Substitutions in an antibody Fv designed against TusA

The surface of the sulfurtransferase TusA covered by this antibody Fv comprised a loop, the helix following it and part of another helix. It presented proline, valine and leucine side chains beside a cluster of lysines and arginines. Every structure and binding outcome described here was computed rather than measured.

The target sequence was: MCALTDQAEVYQIDAVGLVCPLPVLRFKKRTQGLPSGTRVEFLADDVSGRRDLQALCEITGHRIESVHEEDNGVIRYRICLA

The starting design was: VH: QVQLQESGPGLVKPSETLSLTCTVSGFSIDDEVLHWVRQAPGKGLEWLGVIALLGKTVYNTPFTSRLTISVDTSKNQFSLKLSSVTAADTAVYYCARLDDDANYHWGQGTLVTVSS VL: EIVLTQSPDFQSVTPKEKVTITCRASQSVRKYLHWYQQKPDQSPKLLIKHASSLLSGIPSRFSGSGSGTDFTLTINSLEAEDAATYYCQQTLTTPTTFGQGTKLEIK

Predicted structure:
Amino acid sequence: MCALTDQAEVYQIDAVGLVCPLPVLRFKKRTQGLPSGTRVEFLADDVSGRRDLQALCEITGHRIESVHEEDNGVIRYRICLA
Amino acid sequence: QVQLQESGPGLVKPSETLSLTCTVSGFSIDDEVLHWVRQAPGKGLEWLGVIALLGKTVYNTPFTSRLTISVDTSKNQFSLKLSSVTAADTAVYYCARLDDDANYHWGQGTLVTVSS
Amino acid sequence: EIVLTQSPDFQSVTPKEKVTITCRASQSVRKYLHWYQQKPDQSPKLLIKHASSLLSGIPSRFSGSGSGTDFTLTINSLEAEDAATYYCQQTLTTPTTFGQGTKLEIK
Repeated sequence: MCALTDQAEVYQIDAVGLVCPLPVLRFKKRTQGLPSGTRVEFLADDVSGRRDLQALCEITGHRIESVHEEDNGVIRYRICLA
Repeated sequence: QVQLQESGPGLVKPSETLSLTCTVSGFSIDDEVLHWVRQAPGKGLEWLGVIALLGKTVYNTPFTSRLTISVDTSKNQFSLKLSSVTAADTAVYYCARLDDDANYHWGQGTLVTVSS
Repeated sequence: EIVLTQSPDFQSVTPKEKVTITCRASQSVRKYLHWYQQKPDQSPKLLIKHASSLLSGIPSRFSGSGSGTDFTLTINSLEAEDAATYYCQQTLTTPTTFGQGTKLEIK
């Protein structure tokens, strides 16, 4: 279970500049083997992959805790790994 | 390390189904995005389709009625089936793996000839 | 479908000279254009990804430029081993498409 703290360390995955299916592929590959409860900050600027990420998280049990769209077009996902 | 190997019969009769496999070694197949591309003799590259995360497939429009791309995770293999072939389907067939850094890794290719 | 048109279809070039090959897309592919080299009886080899990023192990005489609809592959001092067919590919949308190819010969 992820701790709800504002000081928790976060594993960052940068997929800015990649287009579908690469952002979600990178997320899947880089989270493989990480401990349950790891908090991940996932960055992408391709909106077309959001449904695929949601589907992946439903199947794996990962929980998307927040989605924030920045002014520069980057989408910041915070995800707790199952 | 990571290798891709296409295999199949080499010769297929018209109206029959062309069937190829792409065997993957060095990684788990369920984490991969794999494309099929072909090249008729003396011609350019033609994209056939892709199988991606969660088994999602997208086929090039001319092939949507004849093409099936599938995965067998127990054998670490991708498959291509193209039905109702004609001489126009004679080509070298490639599988190509797309990694998460936008690199394509191509197999060696296998020639399939459609002839009586 | 995004159509990629290369120019020229064929070029015969003297060694050590500069070669320029262009690829024009029917609509913007932003930076998602790639260049391949293919020698006879070989698989395509990726040279440049995302318009200008040279892959590891590719000689620095190769470079790429452009964005949107107009892209250029440049070979600054042609070597004999560069005789090949060159293709551009866009990967912004499916179906991913290739240009028709540019065959490069050495005089």

Numbering runs sequentially along each chain, not by an antibody scheme, and binder residues are labelled VH or VL. Each candidate was built on and compared with the working design, the best one up to that point.

The first candidate was VH E32D + D99S. VH E32 had formed a salt bridge with target K29, while VH D99 had only grazed target L22 and L25. The pair was predicted to weaken the interaction greatly. No reliable pose emerged; the shorter aspartate may have fallen short of the lysine, but neither substitution was tested alone.

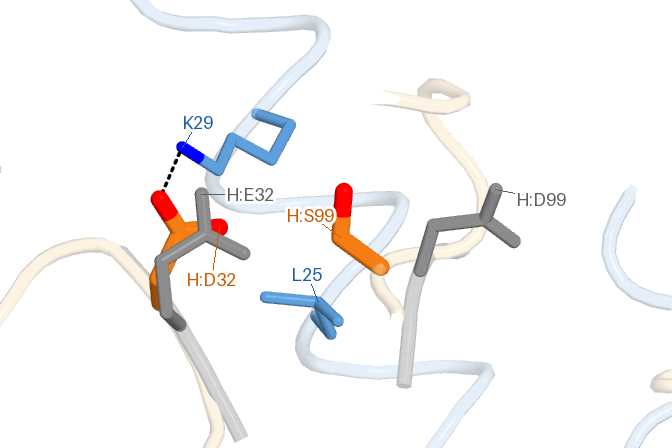
VH E32D + D99S near target L25 and K29, with old side chains gray, new ones orange and target residues blue. Throughout, dashed lines are the polar contacts of just the one model drawn; the text goes by what most predictions agree on, which may be fewer bonds.

VH L54I + L98D replaced two leucines, the first resting on target A55 and I59, the second on target P21 and L22. The computed consequence for complex formation was a large loss. The Fv could not be placed with confidence. A charge against nonpolar side chains was a plausible cost, though the altered branching at VH 54 may also have mattered.

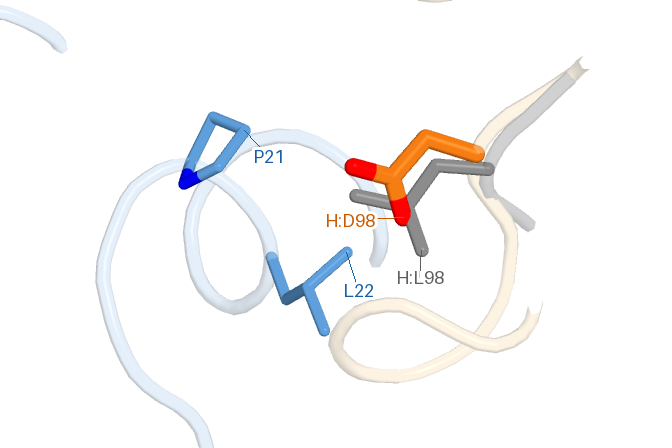
VH L98D laid onto the earlier design's pose, beside target P21 and L22.

VH D99E + D100E lengthened two acidic side chains. VH D99 had made little contact, whereas VH D100 had lain against target L25, R26 and K29, with a backbone hydrogen bond to R26 and salt bridges to R26 and R30. Predicted affinity roughly equalled that of the working design, which was retained. VH E100 kept those polar contacts, VH L98 took over the packing on target L25, and VH D101 lost its bridge to target R26. Preserving the charges probably made the exchange tolerable.

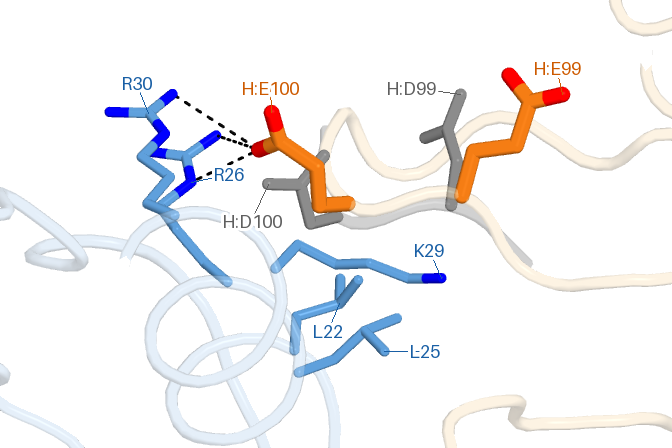
VH D99E + D100E with target L22, L25, R26, K29 and R30.

VH D100E + VL T91S changed the same well-connected aspartate along with a threonine that had brushed target V19. This combination strengthened the modelled interaction and became the working design. VH E100 kept the packing and backbone hydrogen bond but gave up its salt bridges, while VH D101 now paired with both target R26 and R30. VH L53 gained contact with target K28, and VH A102 with target L22. A better-seated interface seemed likely, though neither substitution could be credited alone.

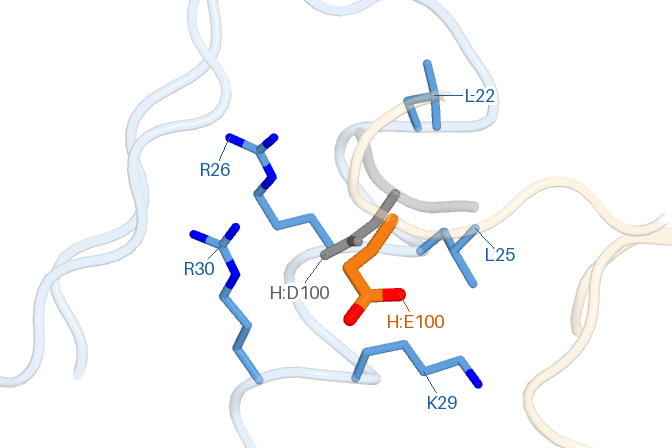
VH D100E with target L22, L25, R26, K29 and R30.

VH L54V + K56Q altered a leucine then lying against target A55, L56 and I59, and a lysine paired with target D52. The prediction for complex formation was a large loss, and no dependable pose was found. Shortening the nonpolar side chain while removing the charge may have loosened the hold on that helix.

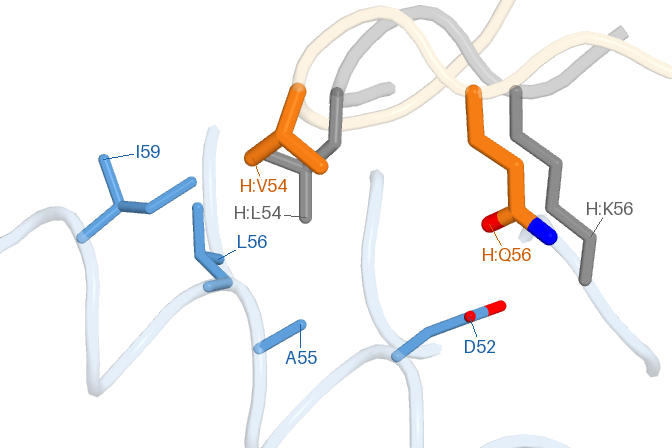
VH L54V + K56Q with target D52, A55, L56 and I59.

In VH D101W + VL L92Y, the original aspartate had bridged target R26 and R30, and the leucine had skimmed target V19. Expected affinity trailed that of the working design. Both aromatic rings made only marginal contact. VH E100 took over the arginine bridges, but packing on target L22, K28 and K29 was lost, suggesting that one acid could not cover for its neighbour without cost.

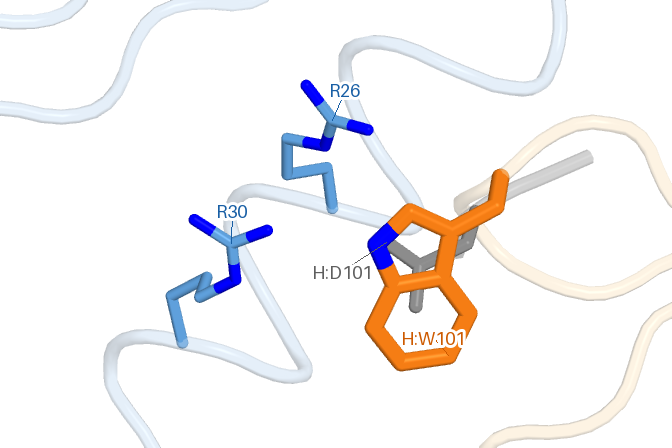
VH D101W beside target R26 and R30.

VH D101N + Y104W replaced that bridging aspartate and a tyrosine with no steady target contact. Together they weakened the predicted interaction severely, leaving the pose uncertain. Asparagine has nearly the shape of aspartate without its charge, which pointed to the salt bridges, although the tryptophan could have contributed.

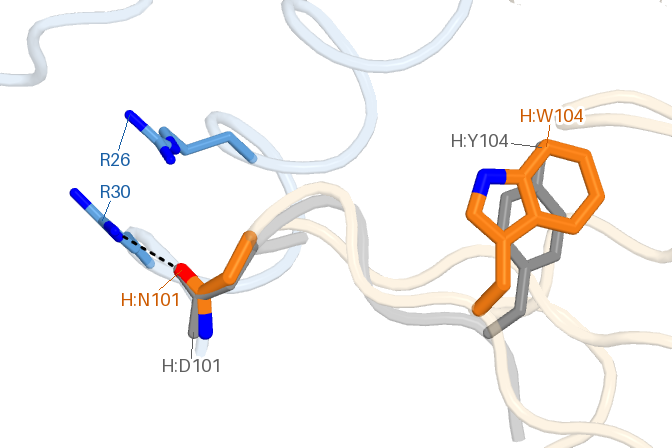
VH D101N + Y104W with target R26 and R30.

VH L98N + N103S exchanged the leucine on target P21 and L22 and an asparagine lacking a consistent target partner. Computed complex formation showed little difference, so the working design stood. VH N98 still lay on target L22, VH A52 met target P21, and VL Y32 met target L18. These gains may have offset lost packing on target L25 and K29 and a lost hydrogen bond to target G17.

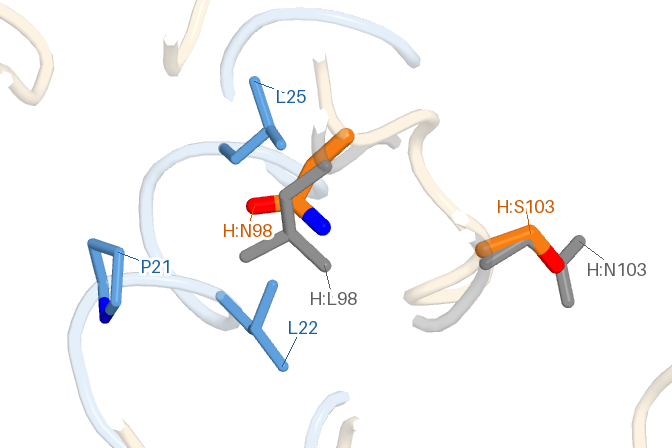
VH L98N + N103S with target P21, L22 and L25.

VH F27Q + A102L changed a phenylalanine at the fringe of target K29 and an alanine resting on target L22. Predicted affinity fell below that of the working design. The new leucine reached target L18 as well as L22, but VH D31, V33 and L54 lost packing on target K29, P21 and A55, respectively. Either added bulk or the missing aromatic ring may have shifted the binding loops.

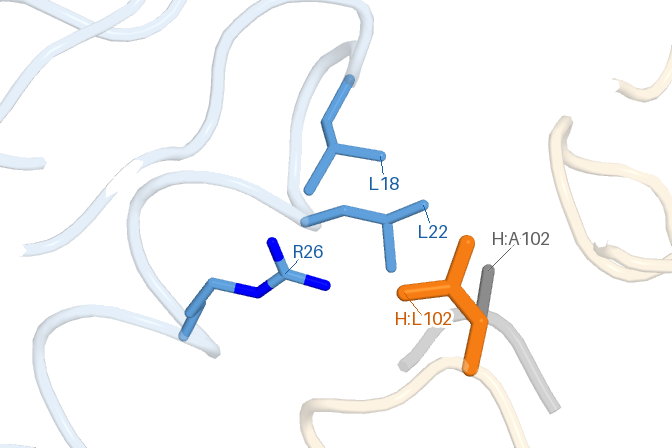
VH A102L with target L18, L22 and R26.

VH D30E + VL S91V replaced an aspartate that had made a backbone hydrogen bond to target K28 and a serine that had grazed target V19. The pair greatly strengthened the modelled interaction and was carried forward. Both new side chains touched those partners only lightly, and some packing on target K29 and L22 disappeared. The contacts did not explain the gain.

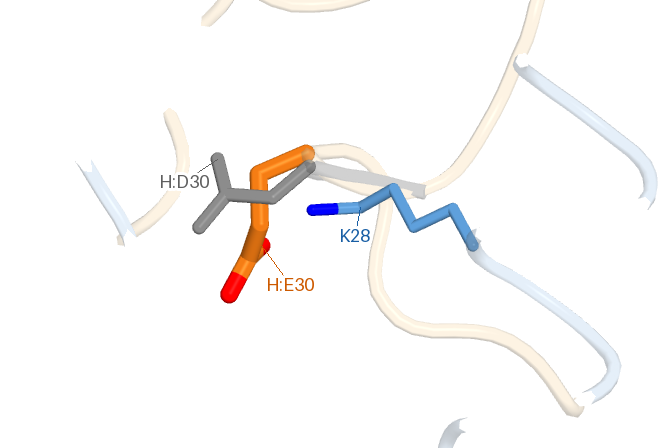
VH D30E beside target K28.

VH L98S + VL H50Y involved the leucine covering target P21 and L22 and a histidine just reaching target L18. The predicted effect on complex formation was a large loss. Neither replacement packed firmly, and VH D101 lost its bridge to target R30 as VH E100 engaged both arginines. Serine was probably too small to cover the nonpolar patch, though the tyrosine's share was unknown.

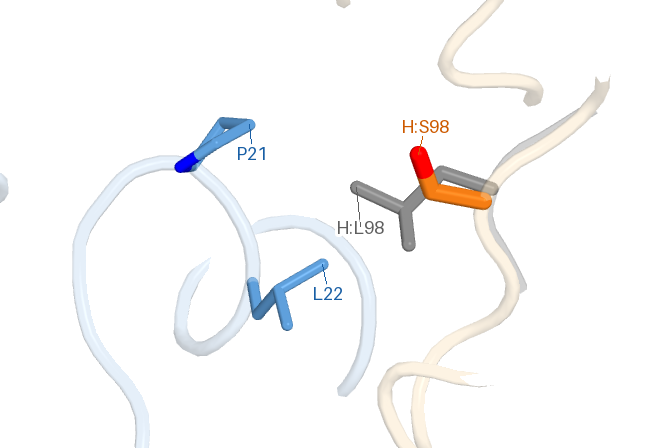
VH L98S with target P21 and L22.

VH L98I + E100M changed that leucine again, together with the glutamate lying along target L25, R26 and K29. Computed affinity trailed that of the working design. The isoleucine held target L22 but not P21. The methionine kept the backbone hydrogen bond and lay against target R26, K29 and R30, while VH D101 lost its bridge to target R30. Less negative charge beside this basic cluster was one likely cost.

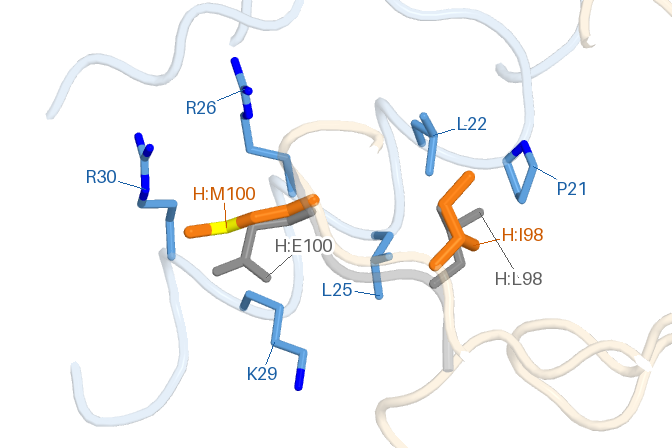
VH L98I + E100M with target P21, L22, L25, R26, K29 and R30.

VH E32A + R97N removed two charges near target K29: a glutamate paired with it and an arginine of like charge. The interaction was predicted to weaken sharply. Neither new residue made steady contact, and although VH E100 picked up the lysine, VH V33, L54 and L98 each lost some packing. Any relief from repulsion was apparently outweighed by losing the original salt bridge or support for the loops.

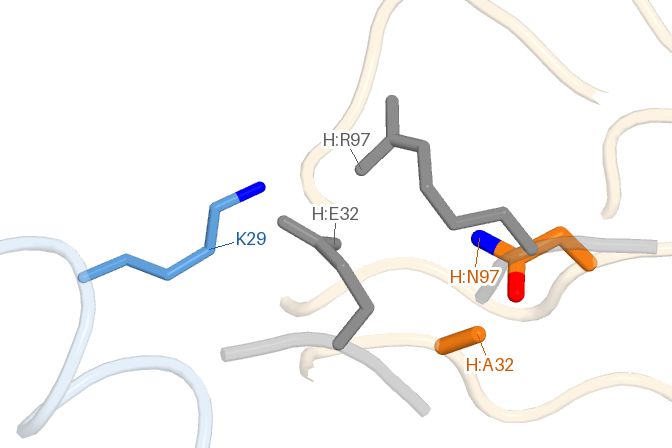
VH E32A + R97N around target K29.

VH A52M + VL V91S replaced an alanine without steady target contact and a valine that had brushed target V19. The computed result for complex formation was a gain, and this became the working design. VH M52 settled on target P21, VH A102 regained target L22, and VL R30 formed hydrogen bonds to the backbone of target V16 and G17. VH L54 left target I59, and VL Y32 lost its hydrogen bond to target G17 and its packing on target V19. Methionine's reach and a repositioned VL loop could each have helped.

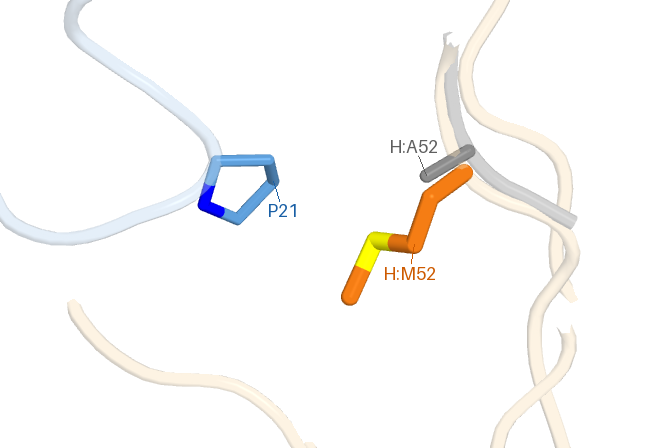
VH A52M beside target P21.

VH Y104W + VL S91V changed a tyrosine with no regular target partner and a serine now grazing target L22. Expected affinity was lower than the working design's. The tryptophan found no steady contact. VH L54 and VL Y32 recovered their earlier contacts, while the VL R30 hydrogen bonds and VH A102 packing vanished. This reversal suggested that VL 91 influenced which arrangement formed, without showing which substitution caused the decline.

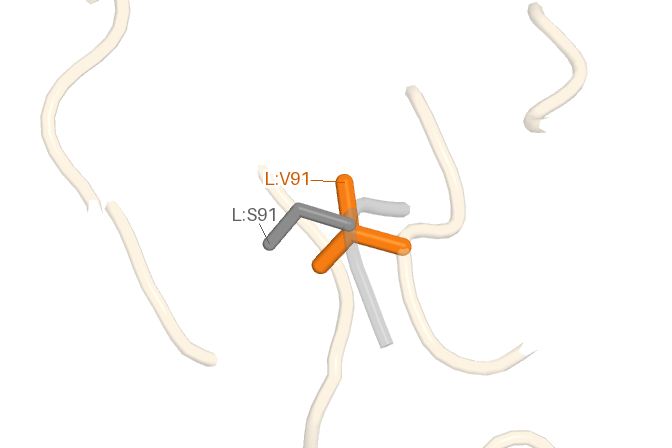
VL S91V with the old binder laid onto the new pose and no target residue close enough to draw.

VH L98I + D101F replaced a leucine by then spanning target P21, L22 and L25, and the aspartate bridging target R26 and R30. The modelled interaction became much weaker. Isoleucine packed only against target L22, phenylalanine hardly met the arginines, and VH M52 and E100 lost packing. Added contacts from VH L54 and K56 apparently could not make up for losing both nonpolar coverage and the two salt bridges.

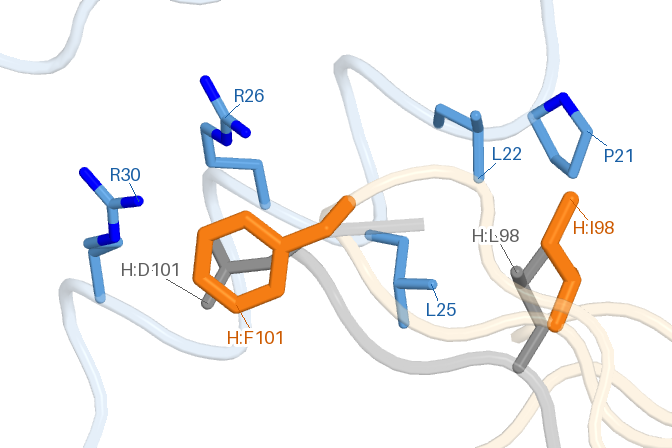
VH L98I + D101F with target P21, L22, L25, R26 and R30.

VH D99R + D101S exchanged one aspartate at the edge of target L22 and L25 and another paired with target R26 and R30. The predicted consequence for complex formation was a large loss. No trustworthy pose resulted, but removing two negative charges and adding a positive one probably made the loop a poor match for the basic helix.

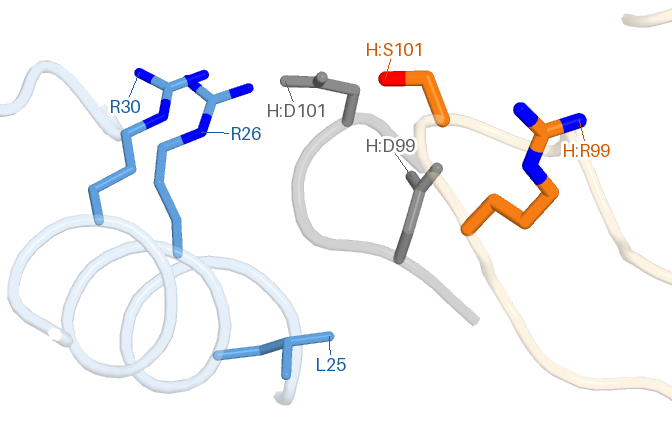
VH D99R + D101S laid onto the earlier design's pose, with target L25, R26 and R30.

The best design overall carried VH D30E + A52M + D100E and VL T91S. It had a confidently modelled interface and was predicted to bind far better than the starting design.

Its sequence was: VH: QVQLQESGPGLVKPSETLSLTCTVSGFSIEDEVLHWVRQAPGKGLEWLGVIMLLGKTVYNTPFTSRLTISVDTSKNQFSLKLSSVTAADTAVYYCARLDEDANYHWGQGTLVTVSS VL: EIVLTQSPDFQSVTPKEKVTITCRASQSVRKYLHWYQQKPDQSPKLLIKHASSLLSGIPSRFSGSGSGTDFTLTINSLEAEDAATYYCQQSLTTPTTFGQGTKLEIK

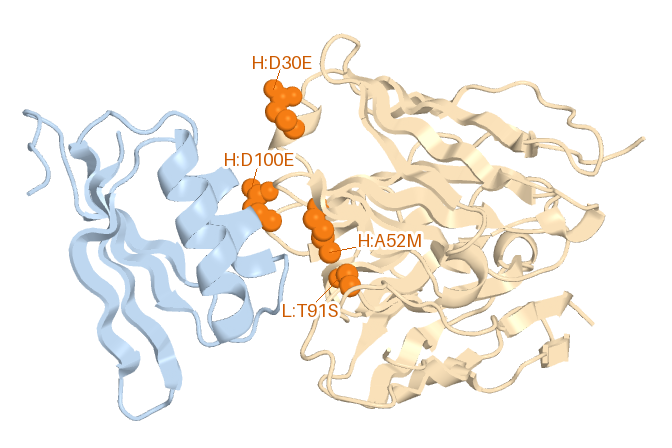
The whole final complex, with TusA pale blue, the Fv pale orange and side chains differing from the start as orange spheres.

Taken together, the predictions favored acidic side chains facing the basic helix: VH D31 at target K28, VH E32 at target K29, and VH D101 at target R26 and R30, with VH E100 packed alongside. Every candidate that replaced VH E32 or D101 fared worse, always with a second substitution present. Over target P21, L22, V24 and L25, they favored nonpolar coverage from VH V33, M52, L53, L98 and A102. At VH 98, asparagine was tolerated in one pairing, whereas candidates with aspartate, serine or isoleucine fell behind. The target loop from V16 to V19 was held by hydrogen bonds from VL R30 to its backbone and by packing from VL Y32, L92 and T93.

The predictions also favored keeping VH L54 and E30, although neither was isolated or made a firm final contact, and left the choice of serine or valine at VL 91 dependent on the accompanying substitution. They argued against stripping negative charge from VH 99 to 101, disturbing the charges around target K29, and adding large aromatic rings where these found little to pack against.